Designing a nanobody against a YlxP-like protein

The target is a YlxP-like protein from Marinococcus, or possibly one domain of it.

Target sequence: MIGVVHVECMLYEASHLKQKRAVLQSVKTKLKQRNLSVAETDYQELWQRAALSIVNVHNEKAGAEKELQRAIHMIESYTEWEITSVHYEWL

Starting nanobody (VHH): QVQLQESGGGLVQPGGSLRLSCAASGDTSSISSYGWYRQAPGHQRELVAVKFRRGATLYTESVKGRFTISRDNARKMVYLQMNSLKPEDTAVYYCNANLVGRDSGDGEPEEYWGQGTQVTVSS

Co-folded model of the target and the binder:
């Protein structure tokens, strides 16, 4: 089973792309440490918004769902941003 | 310790609505998300909806646009508003509370479950 979650965020206090990139790098590093594939998928030119896609492969749908929920929780734990959209995709 | 109690289940005709409630009690300060799951006879328990601490929500595809998860932090309540109910929605519905991280693991559970409330959609 291949599960994907698409997450969009708004960054409250970013005033430069450098500030946004610091948050994104931290999030991407932590996701990769948990063996989750992650990519920034939109808003690269905007400092106030981010879009991430996270992929997990698991032998059962319930296992992939659990890992993707952990990813969403971890992303949400960063107070620098607010999640504005979450969508699953199953492949 | 967290305790969860569901209510609001029942029998409803197709196209009808129900609102499920889940009362949380105990030490809820470490809960990272609340969710609703359901299990029909002969099926595995499946995710319905999750509401994360800071307001993000996640729905299984089959309920999008029909179901809405919400919470009232002051009253420690979690709700599932179910509209346009179909016979396929017939199941026992369980409230779930998730805690942050195995890495805090001093023997604490990662999640808590309610006992379930039956929802039956039939003509």
């Amino acid at each position: 089973m291949i599960g994907v979650v698409h997450v969009e965020c708004m960054l409250y206090e970013a005033s430069h792309l450098k500030q946004k990139r610091a948050v994104l790098q931290s999030v991407k590093t932590k996701l990769k440490q948990r063996n989750l594939s992650v990519a920034e998928t939109d808003y690269q030119e905007l400092w106030q918004r981010a879009a991430l896609s996270i992929v997990n492969v698991h032998n059962e749908k319930a296992g992939a769902e659990k890992e993707l929920q952990r990813a969403i929780h971890m992303i949400e734990s960063y107070t620098e941003w607010e999640i504005t959209s979450v969508h699953y995709e199953w492949l | 310790q967290v305790q969860l109690q569901e209510s609001g289940g029942g029998l409803v005709q197709p196209g009808g609505s129900l609102r499920l409630s889940c009362a949380a009690s105990g030490d809820t300060s470490s809960i990272s998300s609340y969710g609703w799951y359901r299990q029909a006879p002969g099926h595995q328990r499946e995710l319905v909806a999750v509401k994360f601490r800071r307001g993000a929500t996640l729905y299984t595809e089959s309920v999008k646009g029909r179901f809405t998860i919400s919470r009232d932090n002051a009253r420690k309540m979690v709700y599932l508003q179910m509209n346009s109910l179909k016979p396929e929605d017939t199941a026992v519905y369980y409230c779930n509370a998730n805690l942050v991280g195995r890495d805090s693991g001093d023997g604490e559970p990662e999640e808590y479950w309610g006992q379930g409330t039956q929802v039956t959609v039939s003509s």

The site on the target includes a helical face (Lys66, Gln69, Arg70, Ile72, His73, Met74, Glu76), the following loop (Tyr78, Trp81) and strand residues (Ile83, Val86, Tyr88). Numbering is sequential along each chain and follows no antibody scheme. All structures and outcomes here are computed predictions, not measurements. Each step changes the best nanobody so far, called the incumbent, and is compared with it.

1. F52L with V100N ranks worse than the starting design. In CDR2, Phe52 lies against target Gln69, Ile72 and His73, whereas leucine meets Ile72 and Glu76. In CDR3, Val100 rests on target His73, which asparagine only grazes. Poorer cover of that histidine may be the cost.

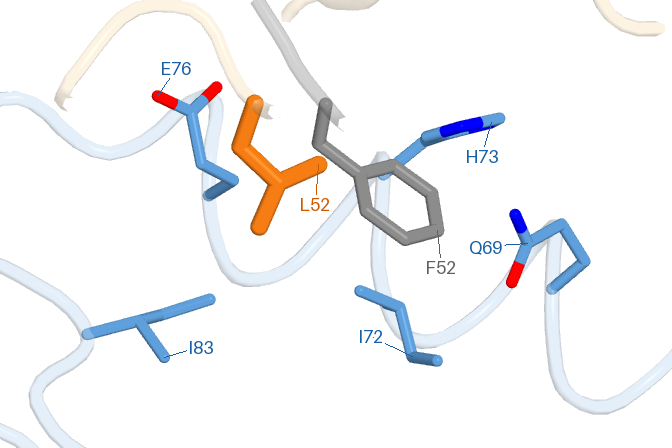
F52L, with the old side chain gray, the new one orange and target Gln69, Ile72, His73 and Glu76 blue. In every panel, a dashed line is a polar contact in that particular model; the text goes by what most predictions agree on, which may be fewer bonds.

2. S32L, F52P and E110H together rank far worse. Originally, Ser32 in CDR1 touches target His73, Phe52 covers the helix, and Glu110 in CDR3 forms a salt bridge with target Arg70. The variant cannot be placed reliably, perhaps because it gives up both a phenyl ring and a negative charge.

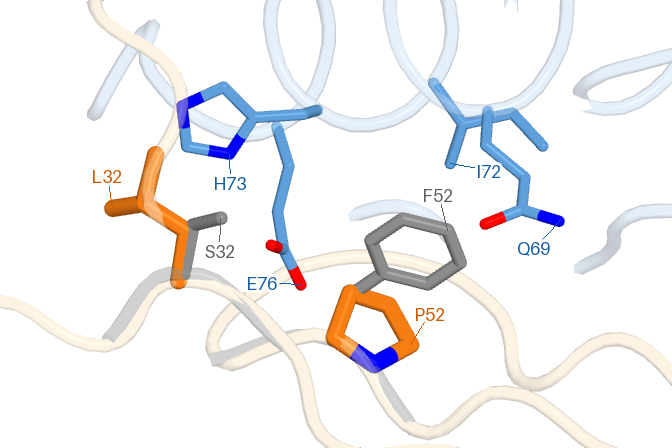
F52P and S32L, overlaid on the earlier pose, near target Gln69, Ile72 and His73.

3. R53L plus V100Y ranks far worse. Arg53 in CDR2 has a backbone hydrogen bond to target Glu76, and Val100 meets target His73. Tyrosine may be too bulky there, but no dependable pose emerges to show it.

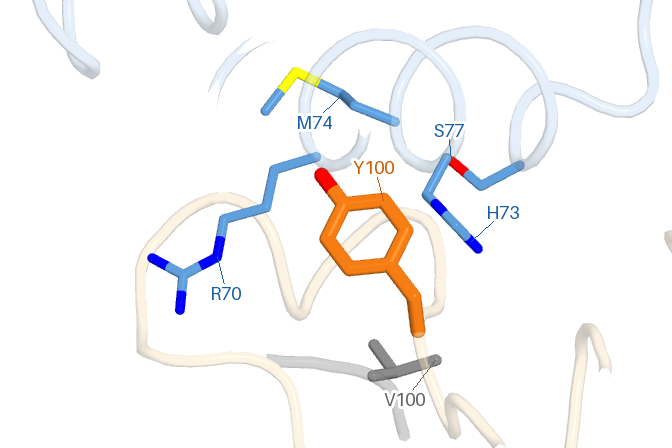
V100Y beside target Arg70, His73, Met74 and Ser77.

4. With V50Y, R53L and E110D, the design ranks far worse. Val50 in CDR2, which just brushes target Gln69, becomes much larger, the acid paired with target Arg70 shortens, and position 53 loses its charge. The pose is again uncertain, leaving the cause open.

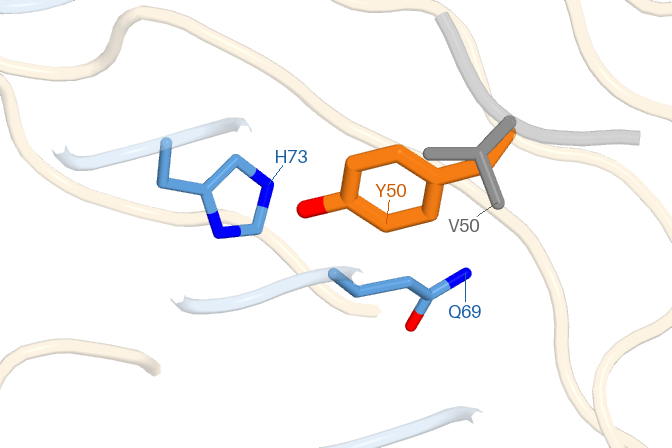
V50Y beside target Gln69 and His73.

5. T57E with R102L ranks about the same, so the starting design remains the incumbent. Position 57 in CDR2 hardly reaches target Val86 either way. In CDR3, Arg102 has no stable partner, while leucine settles against target Arg34, Arg70 and Met74. New contacts alone do not guarantee progress.

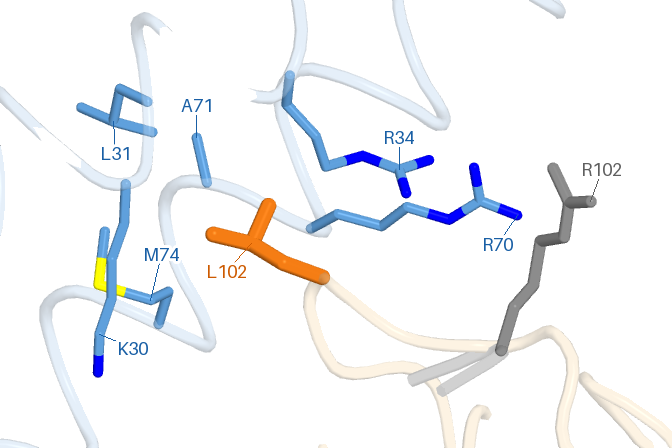
R102L near target Arg34, Arg70 and Met74, with the old binder overlaid on the new pose.

6. S32T and L58M rank better, and both are carried forward. Thr32 touches target His73 as serine did. In CDR2, Leu58 rests on target Tyr88, while the longer, flexible methionine also reaches Gln69 and Val86. Framework Lys64 gains a hydrogen bond to target His87. Methionine's reach is a plausible reason, though neither change is tested alone.

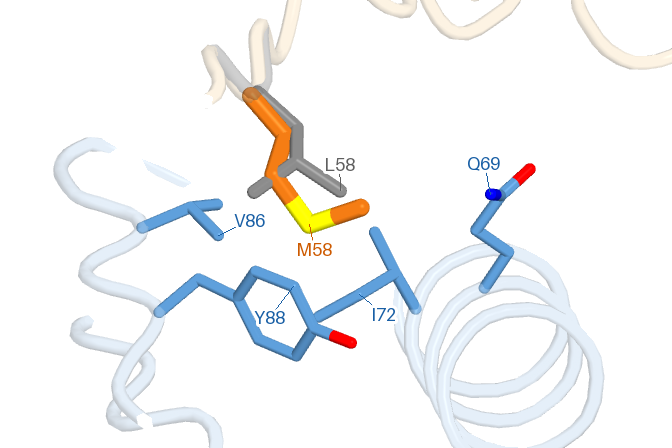
L58M among target Gln69, Ile72, Val86 and Tyr88.

7. G105P with G107Y ranks far worse. Neither CDR3 glycine has a lasting contact, nor does Pro105. Tyr107 finds target Lys30 and Met74, but the binder shifts, parting Thr32 from target His73 and Phe52 from target Gln69. Replacing both glycines may restrict the loop unfavorably.

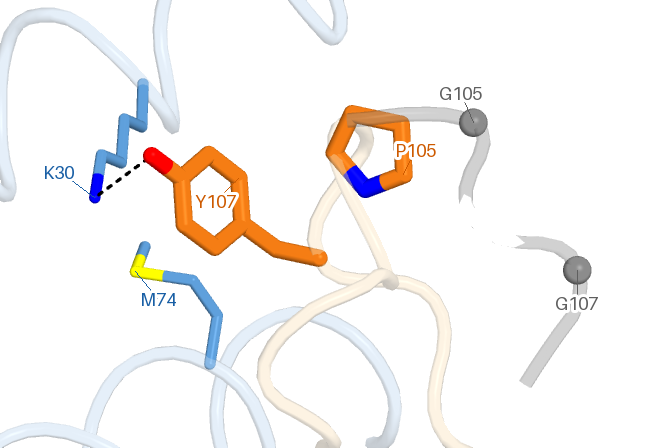
G107Y and G105P with target Lys30 and Met74, the old binder overlaid on the new pose.

8. Pairing G107Y with P109L leaves the rank about level. Tyr107 touches target Met74 and hydrogen-bonds to Ser77. Leu109 in CDR3, unlike the unengaged proline, lies along target Lys66, Arg70 and His73. Losses may offset this, including the backbone hydrogen bond from binder Gly55 to target Glu76.

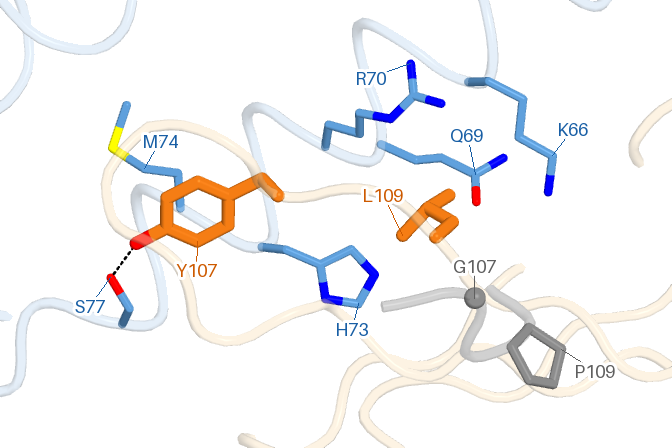
G107Y and P109L near target Lys66, Arg70, Met74 and Ser77, with the old binder overlaid.

9. T57E and P109L also rank about the same. Glu57 stays marginal to target Val86. Leu109 gains contact with target Arg70, but binder Glu110 loses its salt bridge to that arginine, which may amount to an even trade.

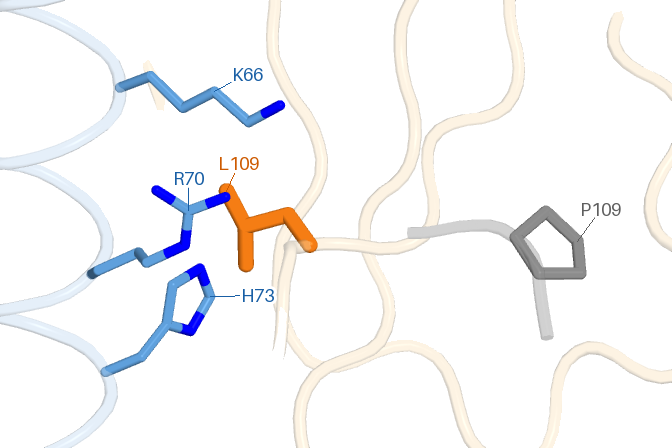
P109L near target Lys66, Arg70 and His73, with the old binder overlaid.

10. T32S with T57E ranks far worse, and no trustworthy pose results. In the incumbent, Thr32 rests on target His73 and Thr57 scarcely meets target Val86. These modest contacts do not explain so large a fall.

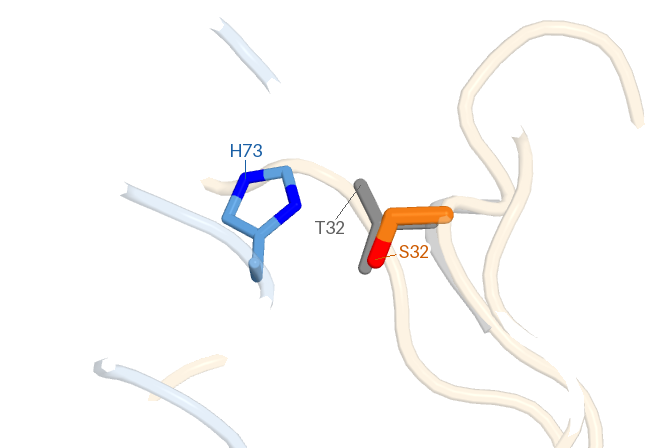
T32S beside target His73, overlaid on the earlier pose.

11. T32S, T57E and N98D rank better, and all enter the incumbent. Positions 32 and 57 keep their contacts. Asn98 in CDR3 only skims target Lys66 and Gln69, whereas aspartate forms salt bridges with Lys66 and Arg70. Framework Tyr37 gains a hydrogen bond to target Lys66, and framework Glu46 pairs with target Lys61. Only N98D separates this variant from step 10, so it earns the credit, probably by matching the helix's positive charge.

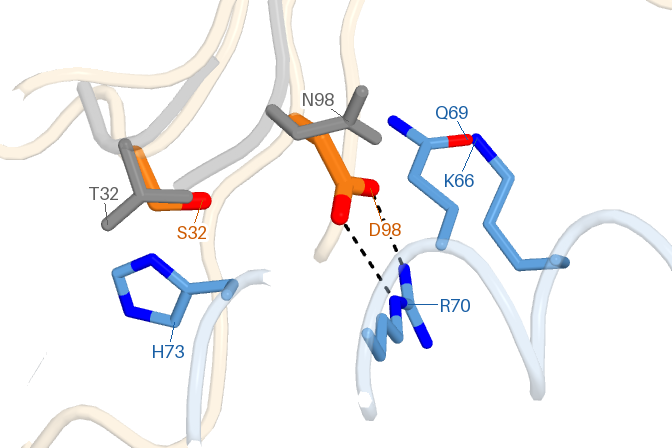
N98D and T32S with target Lys66, Gln69, Arg70 and His73.

12. With G107L and P109L, the design ranks better and becomes the incumbent. Neither position had a steady partner. Now Leu107 lies against target Arg34, Arg70 and Met74, and Leu109 against target Lys66 and Arg70. Leucine probably suits this patch because lysine and arginine have hydrocarbon stems behind their charged tips. P109L brought no net gain in steps 8 and 9, so any benefit seems to depend on its companions.

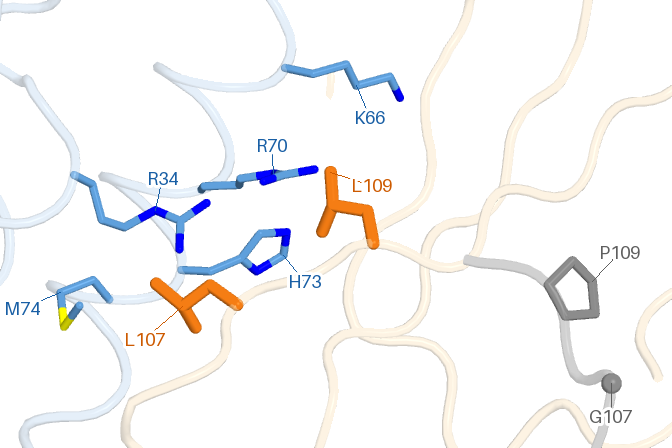
G107L and P109L near target Arg34, Lys66, Arg70 and Met74, with the old binder overlaid.

13. S33R plus S104D ranks far worse. Ser33 in CDR1 grazes target His73, while arginine hydrogen-bonds to target Gln69. Position 104 in CDR3 stays unengaged. Framework Tyr37, Glu46 and Leu47 lose their bonds to target Lys66, Lys61 and Glu65, respectively. A large cation near this basic patch may disturb the fit.

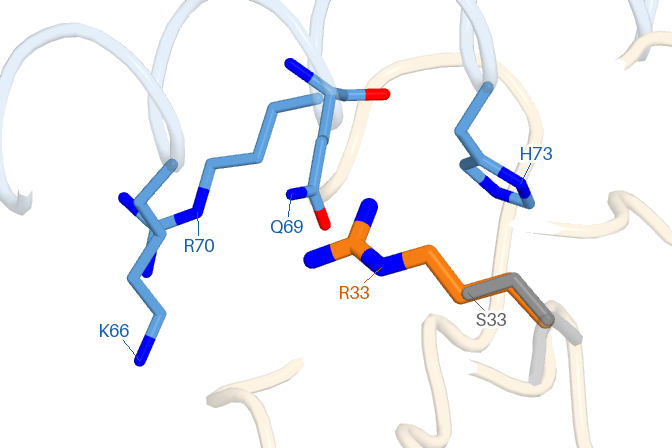
S33R beside target Lys66, Gln69, Arg70 and His73.

14. L99I, R102L and L107Y leave the rank essentially unchanged. Position 99 in CDR3 has no steady contact either way, and Leu102 merely brushes target His73 and Ser77. Tyr107 keeps leucine's contact with target Met74 and makes a backbone hydrogen bond with Arg70, suggesting that another large residue can serve here.

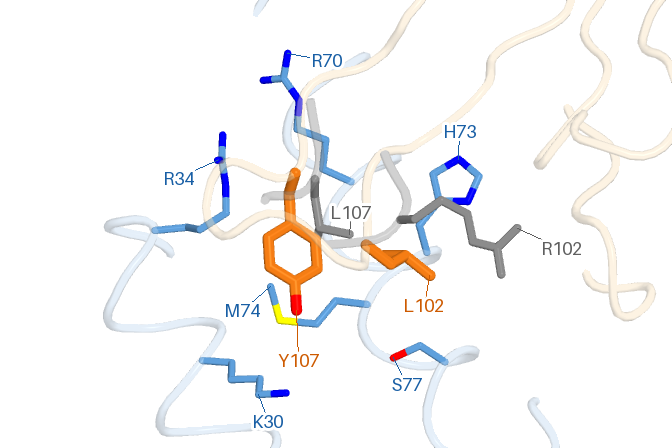
L107Y and R102L with target Arg70, His73, Met74 and Ser77.

15. The combination M58F, L107A and L109P ranks far worse. Phe58 retains target Val86 and Tyr88 but misses Gln69. Ala107 barely reaches target Arg34, and Pro109 keeps target Arg70 but not Lys66. Several framework bonds also disappear. Thinner packing is a likely cause, though the blame cannot be divided.

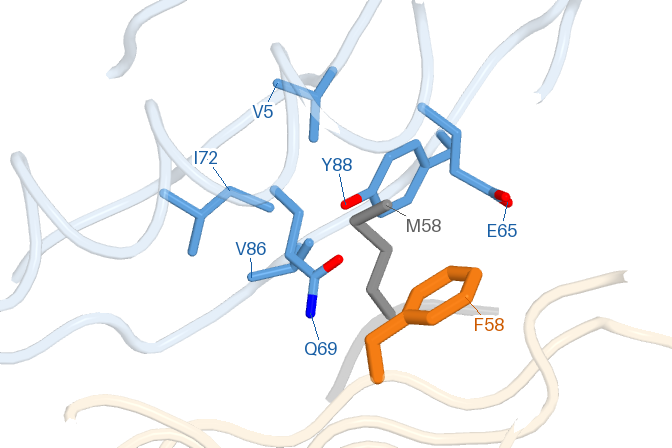
M58F among target Gln69, Ile72, Val86 and Tyr88.

16. R102L with G105P ranks about level with the incumbent. Both positions start without stable partners. Leu102 then rests on target His73 and Ser77, and Pro105 skims target Arg34, while binder Glu111 leaves target Lys66. Proline is tolerated here, so the fall in step 7 probably depends on context.

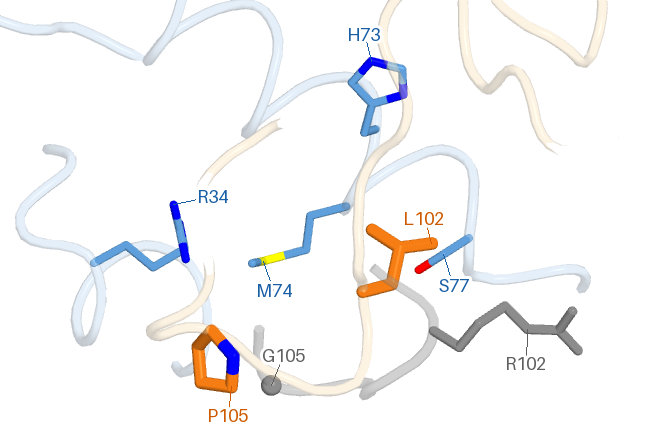
R102L and G105P near target Arg34, His73 and Ser77, with the old binder overlaid.

17. F52N and L109P rank far worse, with no reliable placement on the target. Small, polar asparagine replaces the ring covering target Gln69, Ile72 and His73, and proline replaces the leucine along target Lys66 and Arg70. Lost nonpolar packing is a reasonable explanation.

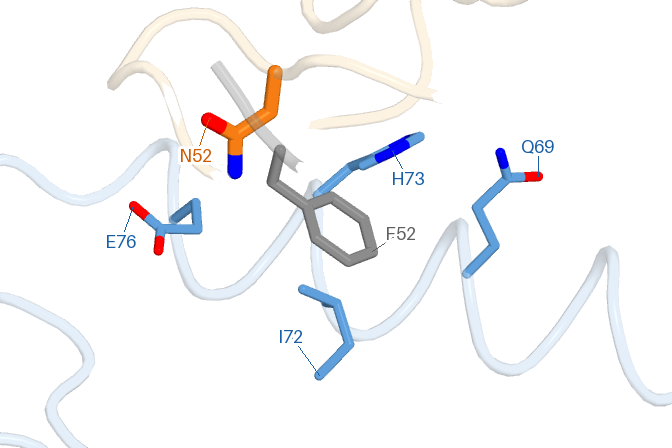
F52N beside target Gln69, Ile72, His73 and Glu76.

18. With G105Y, L107V and L109N, the design ranks worse. Unlike glycine, Tyr105 spreads over target Lys30, Arg34, Arg70, Ala71 and Met74. However, Val107 disengages and Asn109 only grazes target Arg70. The tyrosine apparently cannot make up for the lost leucines.

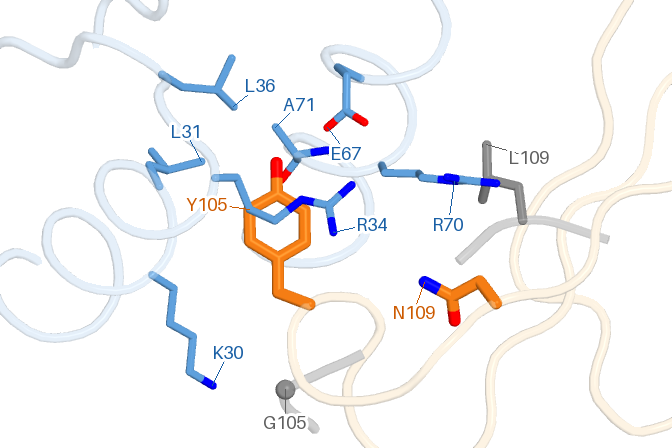
G105Y and L109N with target Lys30, Arg34, Arg70 and Ala71.

The best design is that of step 12, which ranks far better than the start and has a confidently predicted interface. It carries T57E, L58M, N98D, G107L and P109L, with position 32 back to serine.

Final sequence: QVQLQESGGGLVQPGGSLRLSCAASGDTSSISSYGWYRQAPGHQRELVAVKFRRGAEMYTESVKGRFTISRDNARKMVYLQMNSLKPEDTAVYYCNADLVGRDSGDLELEEYWGQGTQVTVSS

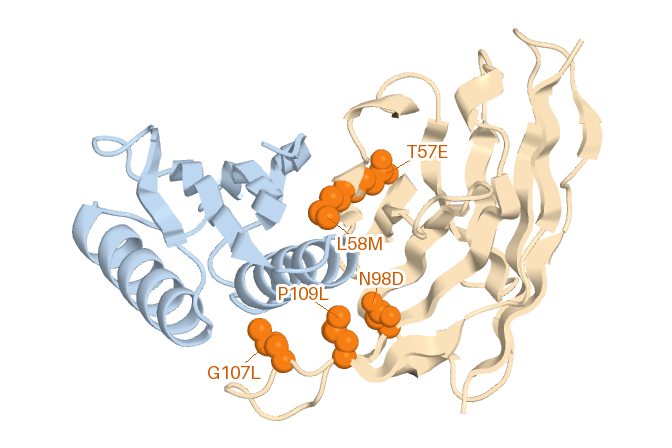
The final complex, with the target pale blue, the binder pale orange and side chains that differ from the start as orange spheres.

The predictions favor a binder that meets the target's basic patch with both charge and nonpolar surface. The clearest evidence is for aspartate at binder position 98, near target Lys66 and Arg70. Leucines at 107 and 109 are favored as a pair, although tyrosine is tolerated at 107. In CDR2, the favored residues are aromatic Phe52 on the helix and flexible Met58 between helix and strand.

In the modelled complex, binder Val100 also rests on target His73, binder Glu108 pairs with target Arg70, and binder Arg54 hydrogen-bonds to the backbone of target Glu76, Tyr78 and Trp81. Framework Tyr37, Glu46, Leu47 and Lys64 extend the interface. The predictions disfavor designs that replace Phe52, Arg53 or Val100, shrink both CDR3 leucines at 107 and 109, or put arginine at 33, though each warning rests on changes made in combination.